The target was a carrier domain-containing protein from Candidatus Paceibacterota, possibly a single domain of it.

Target sequence: MTAAAAILAQVSNTIAEITGNDIEEVVAEALFEDDLGMSELELEKVIRTLNKKLGINLQLETVLSEGIEDVGALAQMVAEETELG

Starting antibody Fv, numbered sequentially along each chain: VH: DVQLQESGPSLVKPSQTLSLTCSVTGDSITRKAWSWIRKFPGNRLEYMGFVLNPDLIQYNPSLKSRISITRDTSKNQYYLDLNSVTTEDTATYYCANGNLAYWGQGTLVTVSA VL: DIVLTQSPATLSVTPGNSVSLSCRASQSVSSYLHWYQQKSHESPRLLIKYASTRVSGIPSRFSGSGSGTDFTLSINSVETEDFGMYFCQQLYDLPWTFGGGTKLEIK

A model of the two together, with the target as the first chain:
């Protein structure tokens, strides 16, 4: 299991909790909008929940400006924020 | 600039618990992961584990029954406890940030009767 | 655990010459491999992250290459301050593991 894989699990679980998607659908390659039906509001809730769970301070604006569009890319950004990536 | 400093005893008897402190300056420990690594005689390095927060801790499986990594955010310190040590636990112990870019200077711990 | 095998164990070189240090993984680690330098009585220093990205402040004579299972650290025109131990480390899978090291010494 990579360090990113531990973070990926946290991200995937949070997305599943917020959106109601089955966890099996929330894979690293899944696109937020096209594959998971996530709204920007739901993405904001995911980011806020991750910040609380992990003690970090990601901003929705940064996620959007960096072009983060899939679960794996978000997980990598979180791994970098926590200095695991 | 982030700086890490290990502290603790240099000599521990077999069967006792080895306890070390890492003091972190230049950054808060509450938002990032923090690691322990050890270097055995003969230059073998072993990753021991990290703590991000009380609910996200990873240990090297070879140590999982004996190791505990904890933190005290009010002191900006994190800790290593290694139970039931033997002479094979003699090593230089390093604290480091989560991705091992910044290391403490290391502290030699000898386990001897 | 992923085993990293470094070769040679010791490399003797005259300053000014170039060298290559090898790290071979027991299974693919993609590009998740770091290189460290450790001089006597010092802590490890990160040189190269993710196989080929030189860390800020590291001299340009250091470079890394490879992916998958075979990785190389190259030092062009070795300087006297470069002598010491060099370790590779994989961060592909937990537990993270280190190679046994290559000692770079003056010929």
């Amino acid at each position: 299991m990579t360090a990113a894989a531990a973070i990926l699990a946290q991200v995937s679980n949070t997305i599943a909790e917020i959106t109601g998607n089955d966890i099996e659908e929330v894979v690293a390659e899944a696109l937020f909008e096209d594959d998971l039906g996530m709204s920007e509001l739901e993405l904001e809730k995911v980011i806020r929940t991750l910040n609380k769970k992990l003690g970090i301070n990601l901003q929705l604006e940064t996620v959007l400006s960096e072009g983060i569009e899939d679960v794996g890319a978000l997980a990598q950004m979180v791994a970098e924020e926590t200095e695991l990536g | 600039d982030v700086q890490l400093q290990e502290s603790g005893p240099s000599l521990v008897k077999p069967s006792q618990t080895l306890s070390l402190t890492c003091s972190v300056t230049g950054d808060s420990i509450t938002r990032k992961a923090w690691s322990w690594i050890r270097k055995f005689p003969g230059n073998r390095l072993e990753y021991m584990g990290f703590v991000l927060n009380p609910d996200l801790i990873q240990y090297n499986p070879s140590l999982k029954s004996r190791i505990s990594i904890t933190r005290d955010t009010s002191k900006n310190q994190y800790y290593l406890d290694l139970n039931s040590v033997t002479t094979e636990d003699t090593a230089t112990y390093y604290c480091a940030n989560g991705n091992l870019a910044y290391w403490g200077q290391g502290t030699l711990v000898t386990v001897s009767a | 655990d992923i085993v990293l095998t470094q070769s040679p164990a010791t490399l003797s070189v005259t300053p000014g010459n170039s060298v290559s240090l090898s790290c071979r993984a027991s299974q693919s680690v993609s590009s998740y491999l770091h290189w460290y330098q450790q001089k006597s009585h010092e802590s490890p220093r990160l040189l190269i992250k993710y196989a080929s990205t030189r860390v800020s402040g590291i001299p340009s004579r250091f470079s890394g290459s490879g992916s998958g299972t075979d990785f190389t650290l190259s030092i062009n025109s070795v300087e006297t301050e470069d002598f010491g131990m060099y370790f590779c480390q994989q961060l592909y899978d937990l537990p993270w593991t280190f190679g046994g090291g290559t000692k770079l010494e003056i010929k």

Every structure and binding outcome here came from computational prediction, not measurement.

The first round combined heavy G98A, in CDR-H3, with light L91A, in CDR-L3. The glycine had grazed target E83 and L84, and the leucine target T2. The edits loosened the predicted grip, and the starting design stayed as the baseline. The variant could not be placed reliably on the target. Glycine fits tight spaces where even a methyl group may not, but shortening the leucine could equally have been responsible.

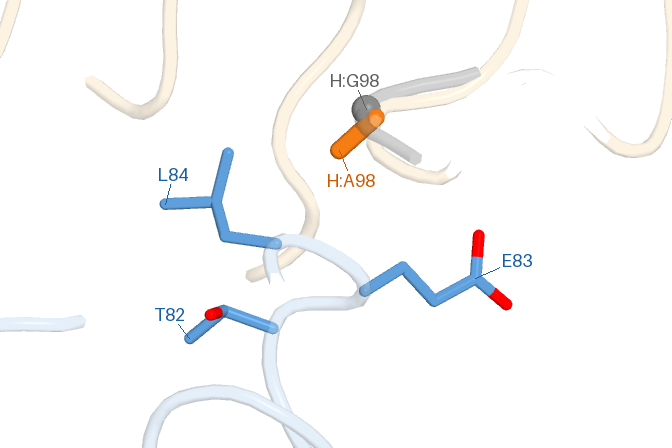
Heavy G98A overlaid on the baseline pose near target T82, E83 and L84, with the old side chain gray, the new one orange and the target blue. These views use one predicted model apiece and draw its polar contacts as dashes; the description keeps to bonds found in a majority of the models.

Next came heavy N97Q and light Y50K. The CDR-H3 asparagine had hydrogen-bonded to target E83, while the CDR-L2 tyrosine had rested against the target's terminal G85 and bonded to its backbone. Given these edits, the model expected diminished binding, and they were dropped. No dependable pose emerged. Glutamine may have overreached the asparagine's partner, or lysine may have been a poor substitute for a flat ring.

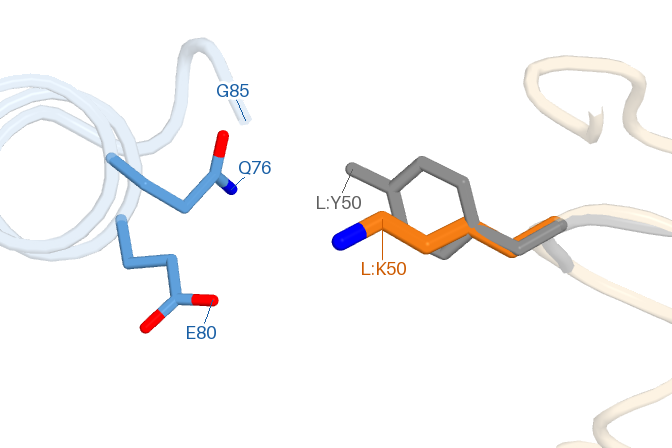
Light Y50K overlaid on the baseline pose near target Q76, E80 and G85.

Round three paired heavy G98R with light L91A, revisiting the slight contacts with target E83, L84 and T2. Predicted binding worsened, and the baseline stood. The binding mode was again uncertain. Arginine might seem suited to the target's acidic tail, but charge helps only if the side chain fits. Since both attempts included light L91A, the glycine's role remained unresolved.

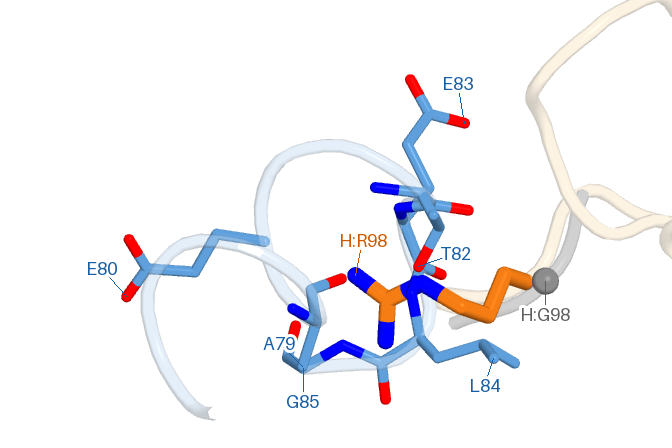
Heavy G98R overlaid on the baseline pose beside target A79, E80 and T82 to G85.

Round four made a single edit, heavy L52V, in CDR-H2, where the leucine had leaned on target T82. The predicted change in binding was a large increase, and this became the baseline. Valine touched target L54 as well as T82. Heavy K32 gained a backbone-to-backbone hydrogen bond with target L54, heavy Q58 reached target A6, and light L91 met target G85. Heavy D27 no longer sat near the like charge of target E83, although light W96 lost target A3. Such widespread changes suggested that the shorter hydrophobic side chain let the whole antibody settle into a better position.

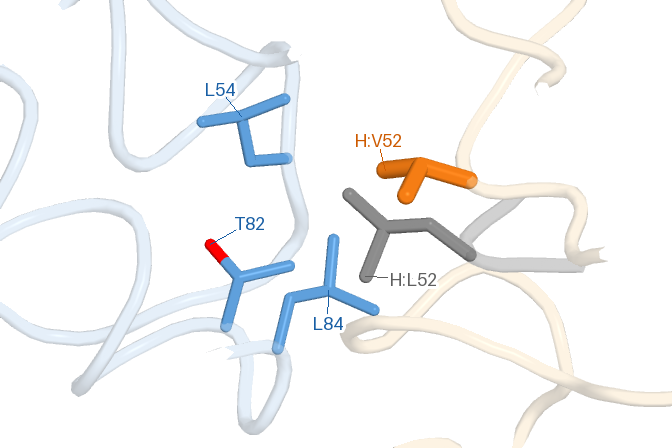
Heavy L52V with target L54, T82 and L84.

Heavy V52L then accompanied light Y92E. The valine had contacted target L54 and T82, and the CDR-L3 tyrosine had brushed target T2 and A3. As modeled, the pair appeared to impair binding severely, so it was discarded. No trustworthy complex was obtained. Restoring leucine presumably undid the previous gain, and trading a ring for an acid may have added to the cost.

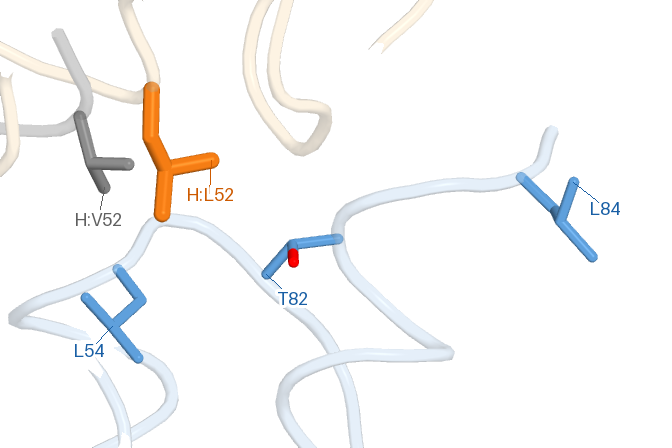
Heavy V52L with target L54, T82 and L84.

In round six the binder was altered by heavy N53L and light Y50F. The CDR-H2 asparagine had hydrogen-bonded to the backbone of target K53, and the tyrosine to that of target G85. The predicted grip was greatly loosened, leaving the baseline in place. The pose was unresolved, but the chemistry offered an explanation: each edit removed a side chain's ability to hydrogen-bond, and either could have left a target backbone group without a partner.

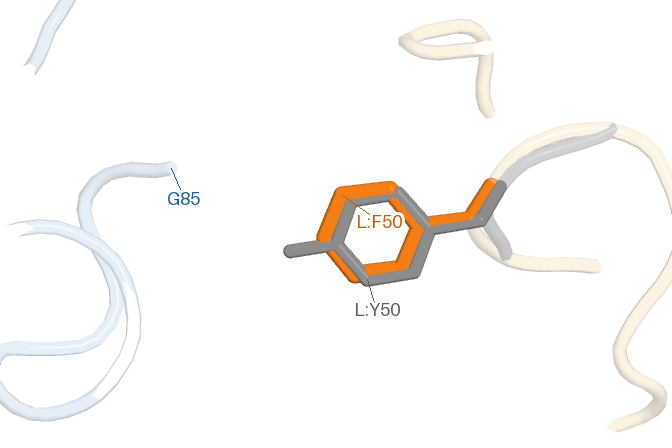
Light Y50F overlaid on the baseline pose beside target G85.

Heavy N99V and light L94F followed. The CDR-H3 asparagine had lain against target E83 and the CDR-L3 leucine against target M1, each also forming a backbone-to-backbone hydrogen bond with its partner. The model expected much weaker binding, and neither edit was kept. It found no convincing placement. Although these bonds did not use the side chains, a branched valine or bulky phenylalanine could have displaced the backbone that made them.

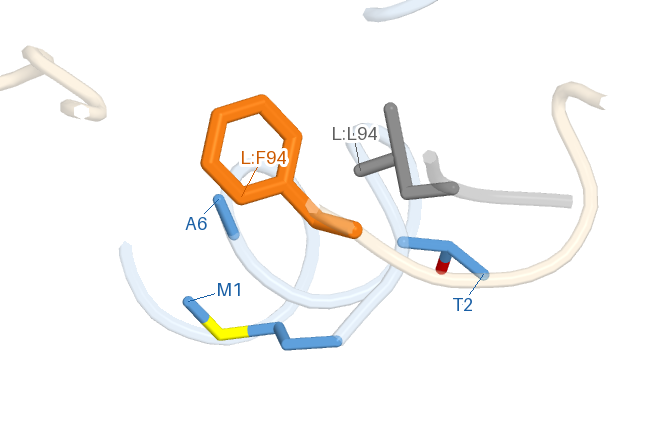
Light L94F with target M1, T2 and A6.

Round eight joined heavy G98R, at the glycine skirting target E83 and L84, to light L94P, at the leucine holding target M1. Predicted binding worsened sharply, and the baseline was retained. The complex could not be modeled with confidence. Proline lacks an amide hydrogen and restricts the backbone, so it may have disrupted the pairing with target M1. Crowding by the arginine was also possible.

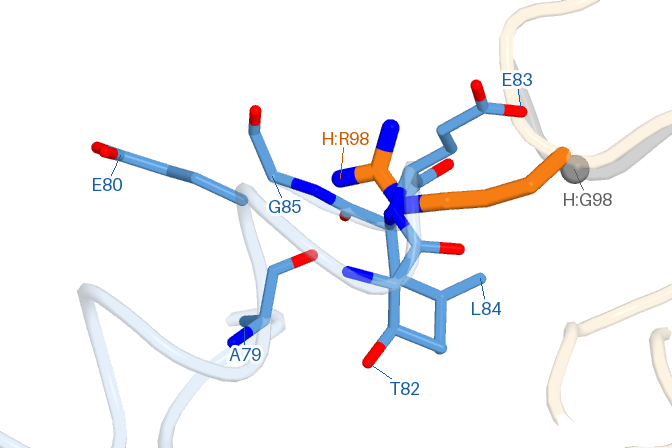
Heavy G98R overlaid on the baseline pose near target A79, E80 and T82 to G85.

The ninth round introduced heavy D55E and heavy N99S. The CDR-H2 aspartate had bonded through its backbone to target Q10, and the asparagine had both side-chain contact and a backbone bond with target E83. The computed change was an increase in binding, and both edits entered the baseline. Glutamate only grazed target Q10, while serine stayed against target E83 without the backbone bond. Heavy V52 lost its contact with target T82, and light Y50 and L91 drew back from target G85. These losses did not explain the gain, and neither edit could be credited separately.

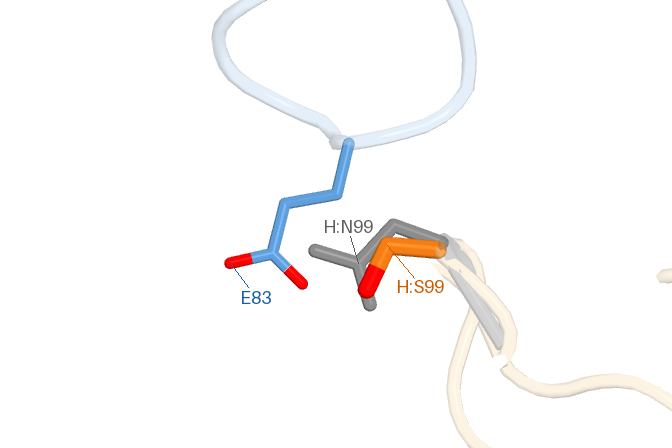
Heavy N99S with target E83.

Heavy G98D was then tried with light D93A. The glycine had been at the edge of target E83 and L84, and the CDR-L3 aspartate had lightly touched target M1 and T2. The pair appeared to impair modeled binding badly and was set aside. No clear pose remained. An acid beside target E83 could have been repelled, though alanine, arginine and aspartate had now all featured in losses at heavy 98, which was also consistent with a simple need for glycine.

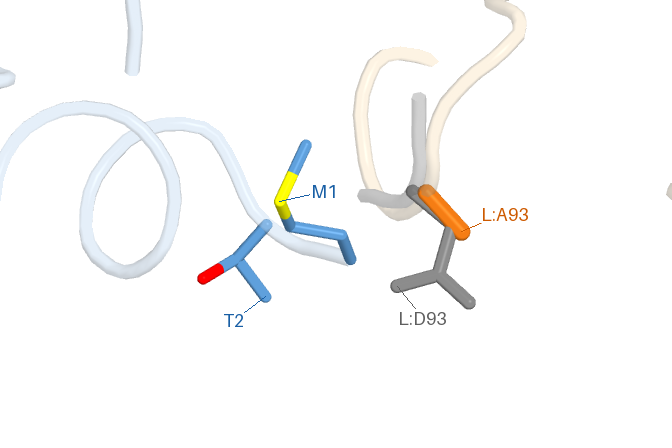
Light D93A overlaid on the baseline pose near target M1 and T2.

Round eleven altered the binder by heavy K32R and light D93E. The CDR-H1 lysine had formed a salt bridge with target E83, lain against T82 and E83, and paired backbones with target L54. The aspartate had brushed target M1 and T2. The predicted grip stayed about as it was, so the baseline did not change. Arginine preserved the lysine's contacts and added a hydrogen bond to the backbone of target E81, while glutamate grazed only target M1. Conserving both charges probably explained the tolerance, and the extra bond brought no evident net benefit.

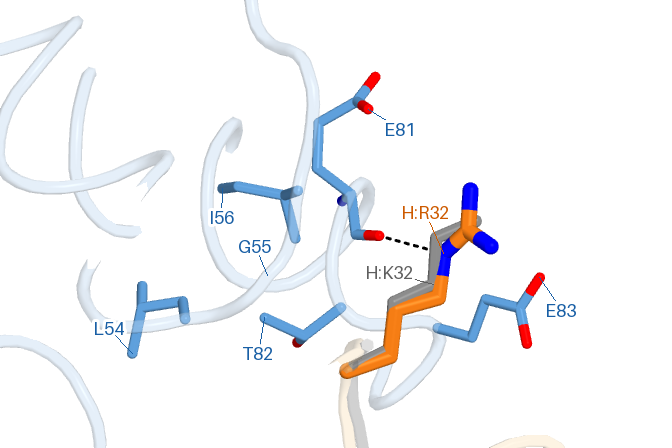
Heavy K32R with target L54, G55, I56, E81, T82 and E83.

Two CDR-H2 neighbors changed next, through heavy E55L and heavy L56I. The glutamate had been just within reach of target Q10, and the leucine of target A6, I7, Q10 and L54. Given these edits, the model expected greatly diminished binding, and both were rejected. The variant had no reliable orientation. Losing an acid, or moving a branch closer to the backbone, may have reshaped the loop.

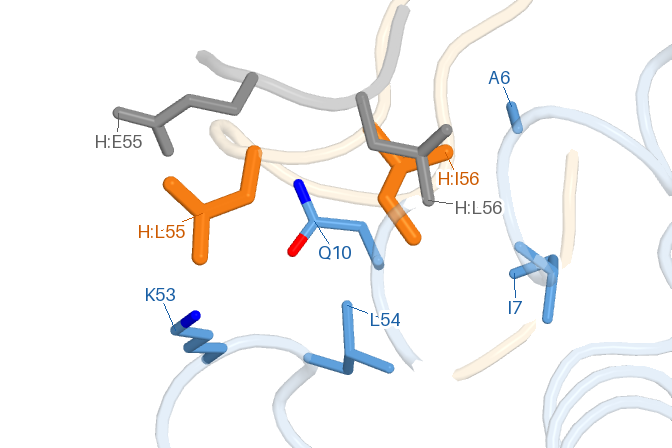
Heavy L56I and E55L with target A6, I7, Q10, K53 and L54.

Light Y92E was next tested alone, replacing a tyrosine that made only glancing contact with target T2. Predicted binding worsened greatly, and the tyrosine stayed. No secure pose was found, and so faint a contact could not account for the loss. The ring may have supported CDR-L3, or the added charge may have been unwelcome near an acidic target.

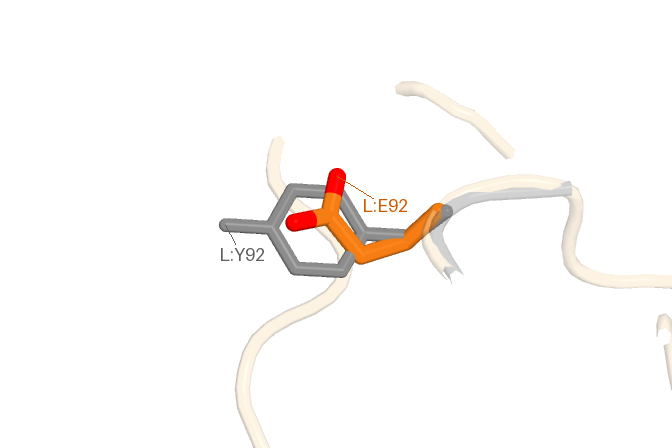
Light Y92E overlaid on the baseline pose, with no target residue close enough to draw.

Light D93V, another single edit, replaced the aspartate bordering target M1 and T2. The predicted change was a large decrease in binding, and the edit was not adopted. The placement became uncertain. Since glutamate had been tolerated here, whereas alanine had featured in a loss, this position seemed to prefer an acidic or at least polar side chain, perhaps because it lay near the target's positively charged amino terminus.

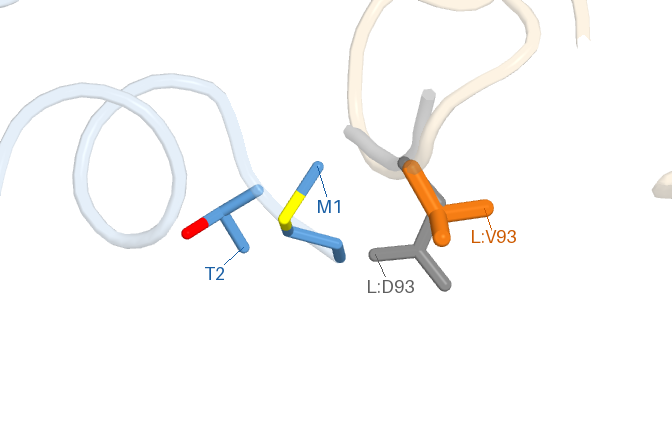
Light D93V overlaid on the baseline pose near target M1 and T2.

Round fifteen combined heavy N53R and heavy Q58V. By now the asparagine hydrogen-bonded to target Q10 as well as the K53 backbone, and the glutamine rested on target A6. In the model, the edits appeared to impair binding severely, and the baseline remained. No credible arrangement emerged. Like leucine earlier, arginine probably could not reproduce asparagine's short-range bonds, though valine may also have fallen short of target A6.

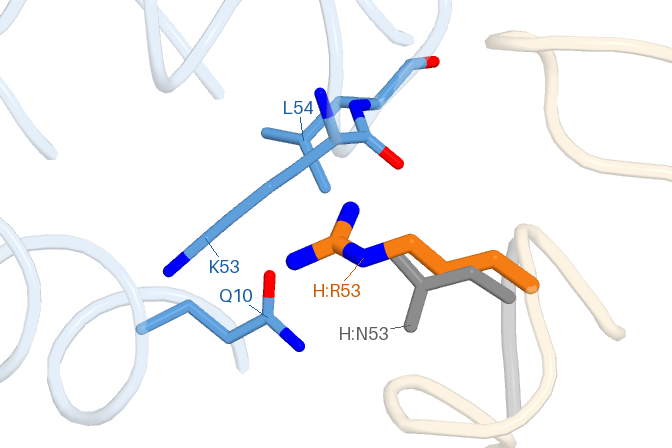
Heavy N53R overlaid on the baseline pose near target Q10, K53 and L54.

The binder was then altered by heavy L56R and light L91T. The heavy leucine had skimmed target A6, I7, Q10 and L54, and the light one target L84 and G85. The computed grip was much loosened, and neither edit was carried forward. The pose was left in doubt. Both edits brought polar groups toward largely hydrophobic surfaces, a plausible cost, although the isoleucine tried earlier hinted that shape could also matter at heavy 56.

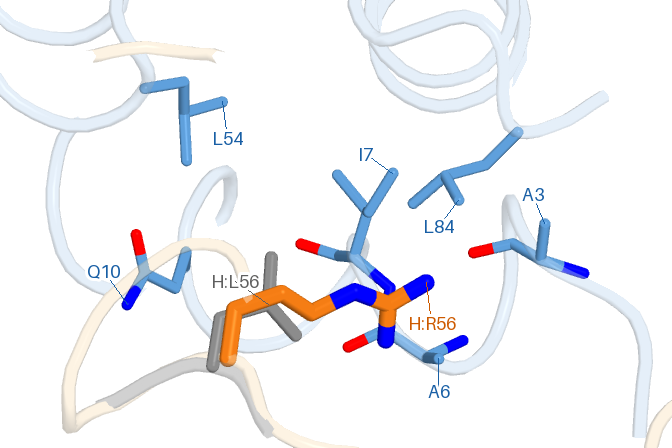
Heavy L56R overlaid on the baseline pose near target A3, A6, I7, Q10, L54 and L84.

Round seventeen brought heavy I29V and heavy F50W. The CDR-H1 isoleucine had no persistent target contact, while the CDR-H2 phenylalanine lay against target L84. The model expected improved binding, and the pair joined the baseline. Valine likewise stayed off the target, but tryptophan spanned target A6 and L84. Heavy L56 also settled onto target I7, and light L94 onto target T2. The larger ring plausibly filled space between the target's first helix and its tail, though an indirect contribution from valine could not be excluded.

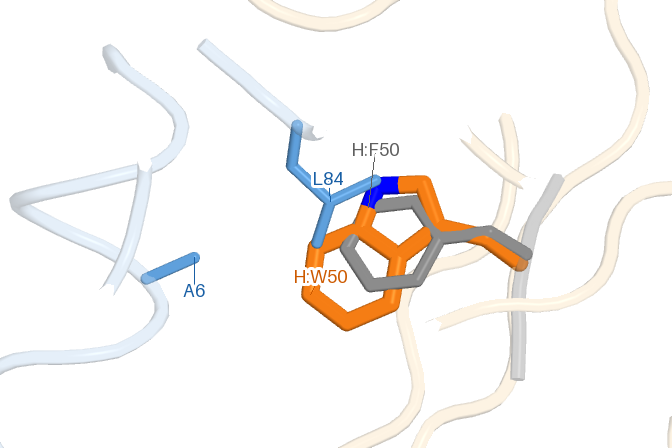
Heavy F50W with target A6 and L84.

Heavy S99N then replaced a serine that, in this baseline, both touched and hydrogen-bonded to target E83. Predicted binding worsened, and serine was kept. Asparagine retained the contact but not the bond, and heavy N53 lost its bond to target Q10. A small hydroxyl side chain seemed to suit this spot better than a larger amide or the nonpolar valine tried earlier.

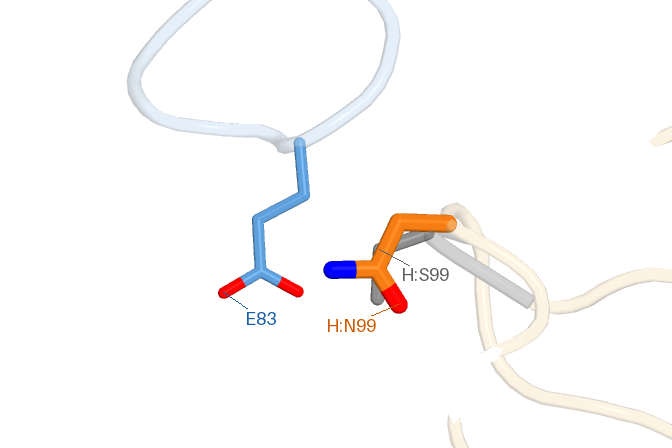
Heavy S99N with target E83.

The best design overall came from round seventeen and carried heavy I29V, F50W, L52V, D55E and N99S. Its predicted binding was far better than that of the start, with moderate confidence in the interface.

Final design: VH: DVQLQESGPSLVKPSQTLSLTCSVTGDSVTRKAWSWIRKFPGNRLEYMGWVVNPELIQYNPSLKSRISITRDTSKNQYYLDLNSVTTEDTATYYCANGSLAYWGQGTLVTVSA VL: DIVLTQSPATLSVTPGNSVSLSCRASQSVSSYLHWYQQKSHESPRLLIKYASTRVSGIPSRFSGSGSGTDFTLSINSVETEDFGMYFCQQLYDLPWTFGGGTKLEIK

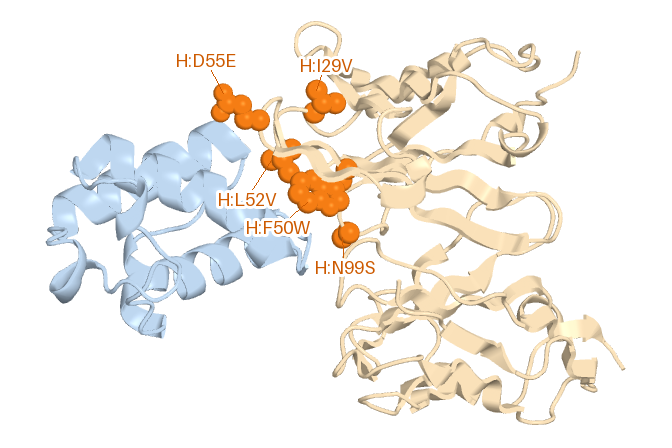
The final complex, with the target pale blue, the binder pale orange and side chains that differ from the start shown as orange spheres.

Taken together, the predictions favored a binder that held the target's tail and the helical surface beside it. Target E83 called for a positive side chain at heavy 32, lysine or arginine, and a small hydrogen-bonding serine at heavy 99. Target L84 was enclosed by heavy A33, heavy W50 and light W96. Compact valine at heavy 52 suited target L54, while heavy W50, Q58 and L56 covered target A6 and I7. Heavy N53 supplied short polar links to target Q10 and the K53 backbone, and light L94 held target M1 and T2.

The predictions argued most directly against leucine at heavy 52, asparagine at heavy 99, glutamate at light 92 and valine at light 93, where an acid was preferred. More tentatively, because the edits came in pairs, they favored keeping heavy G98, N53 and L56 and light Y50, L91 and L94, and avoiding charged side chains against the target's hydrophobic patch.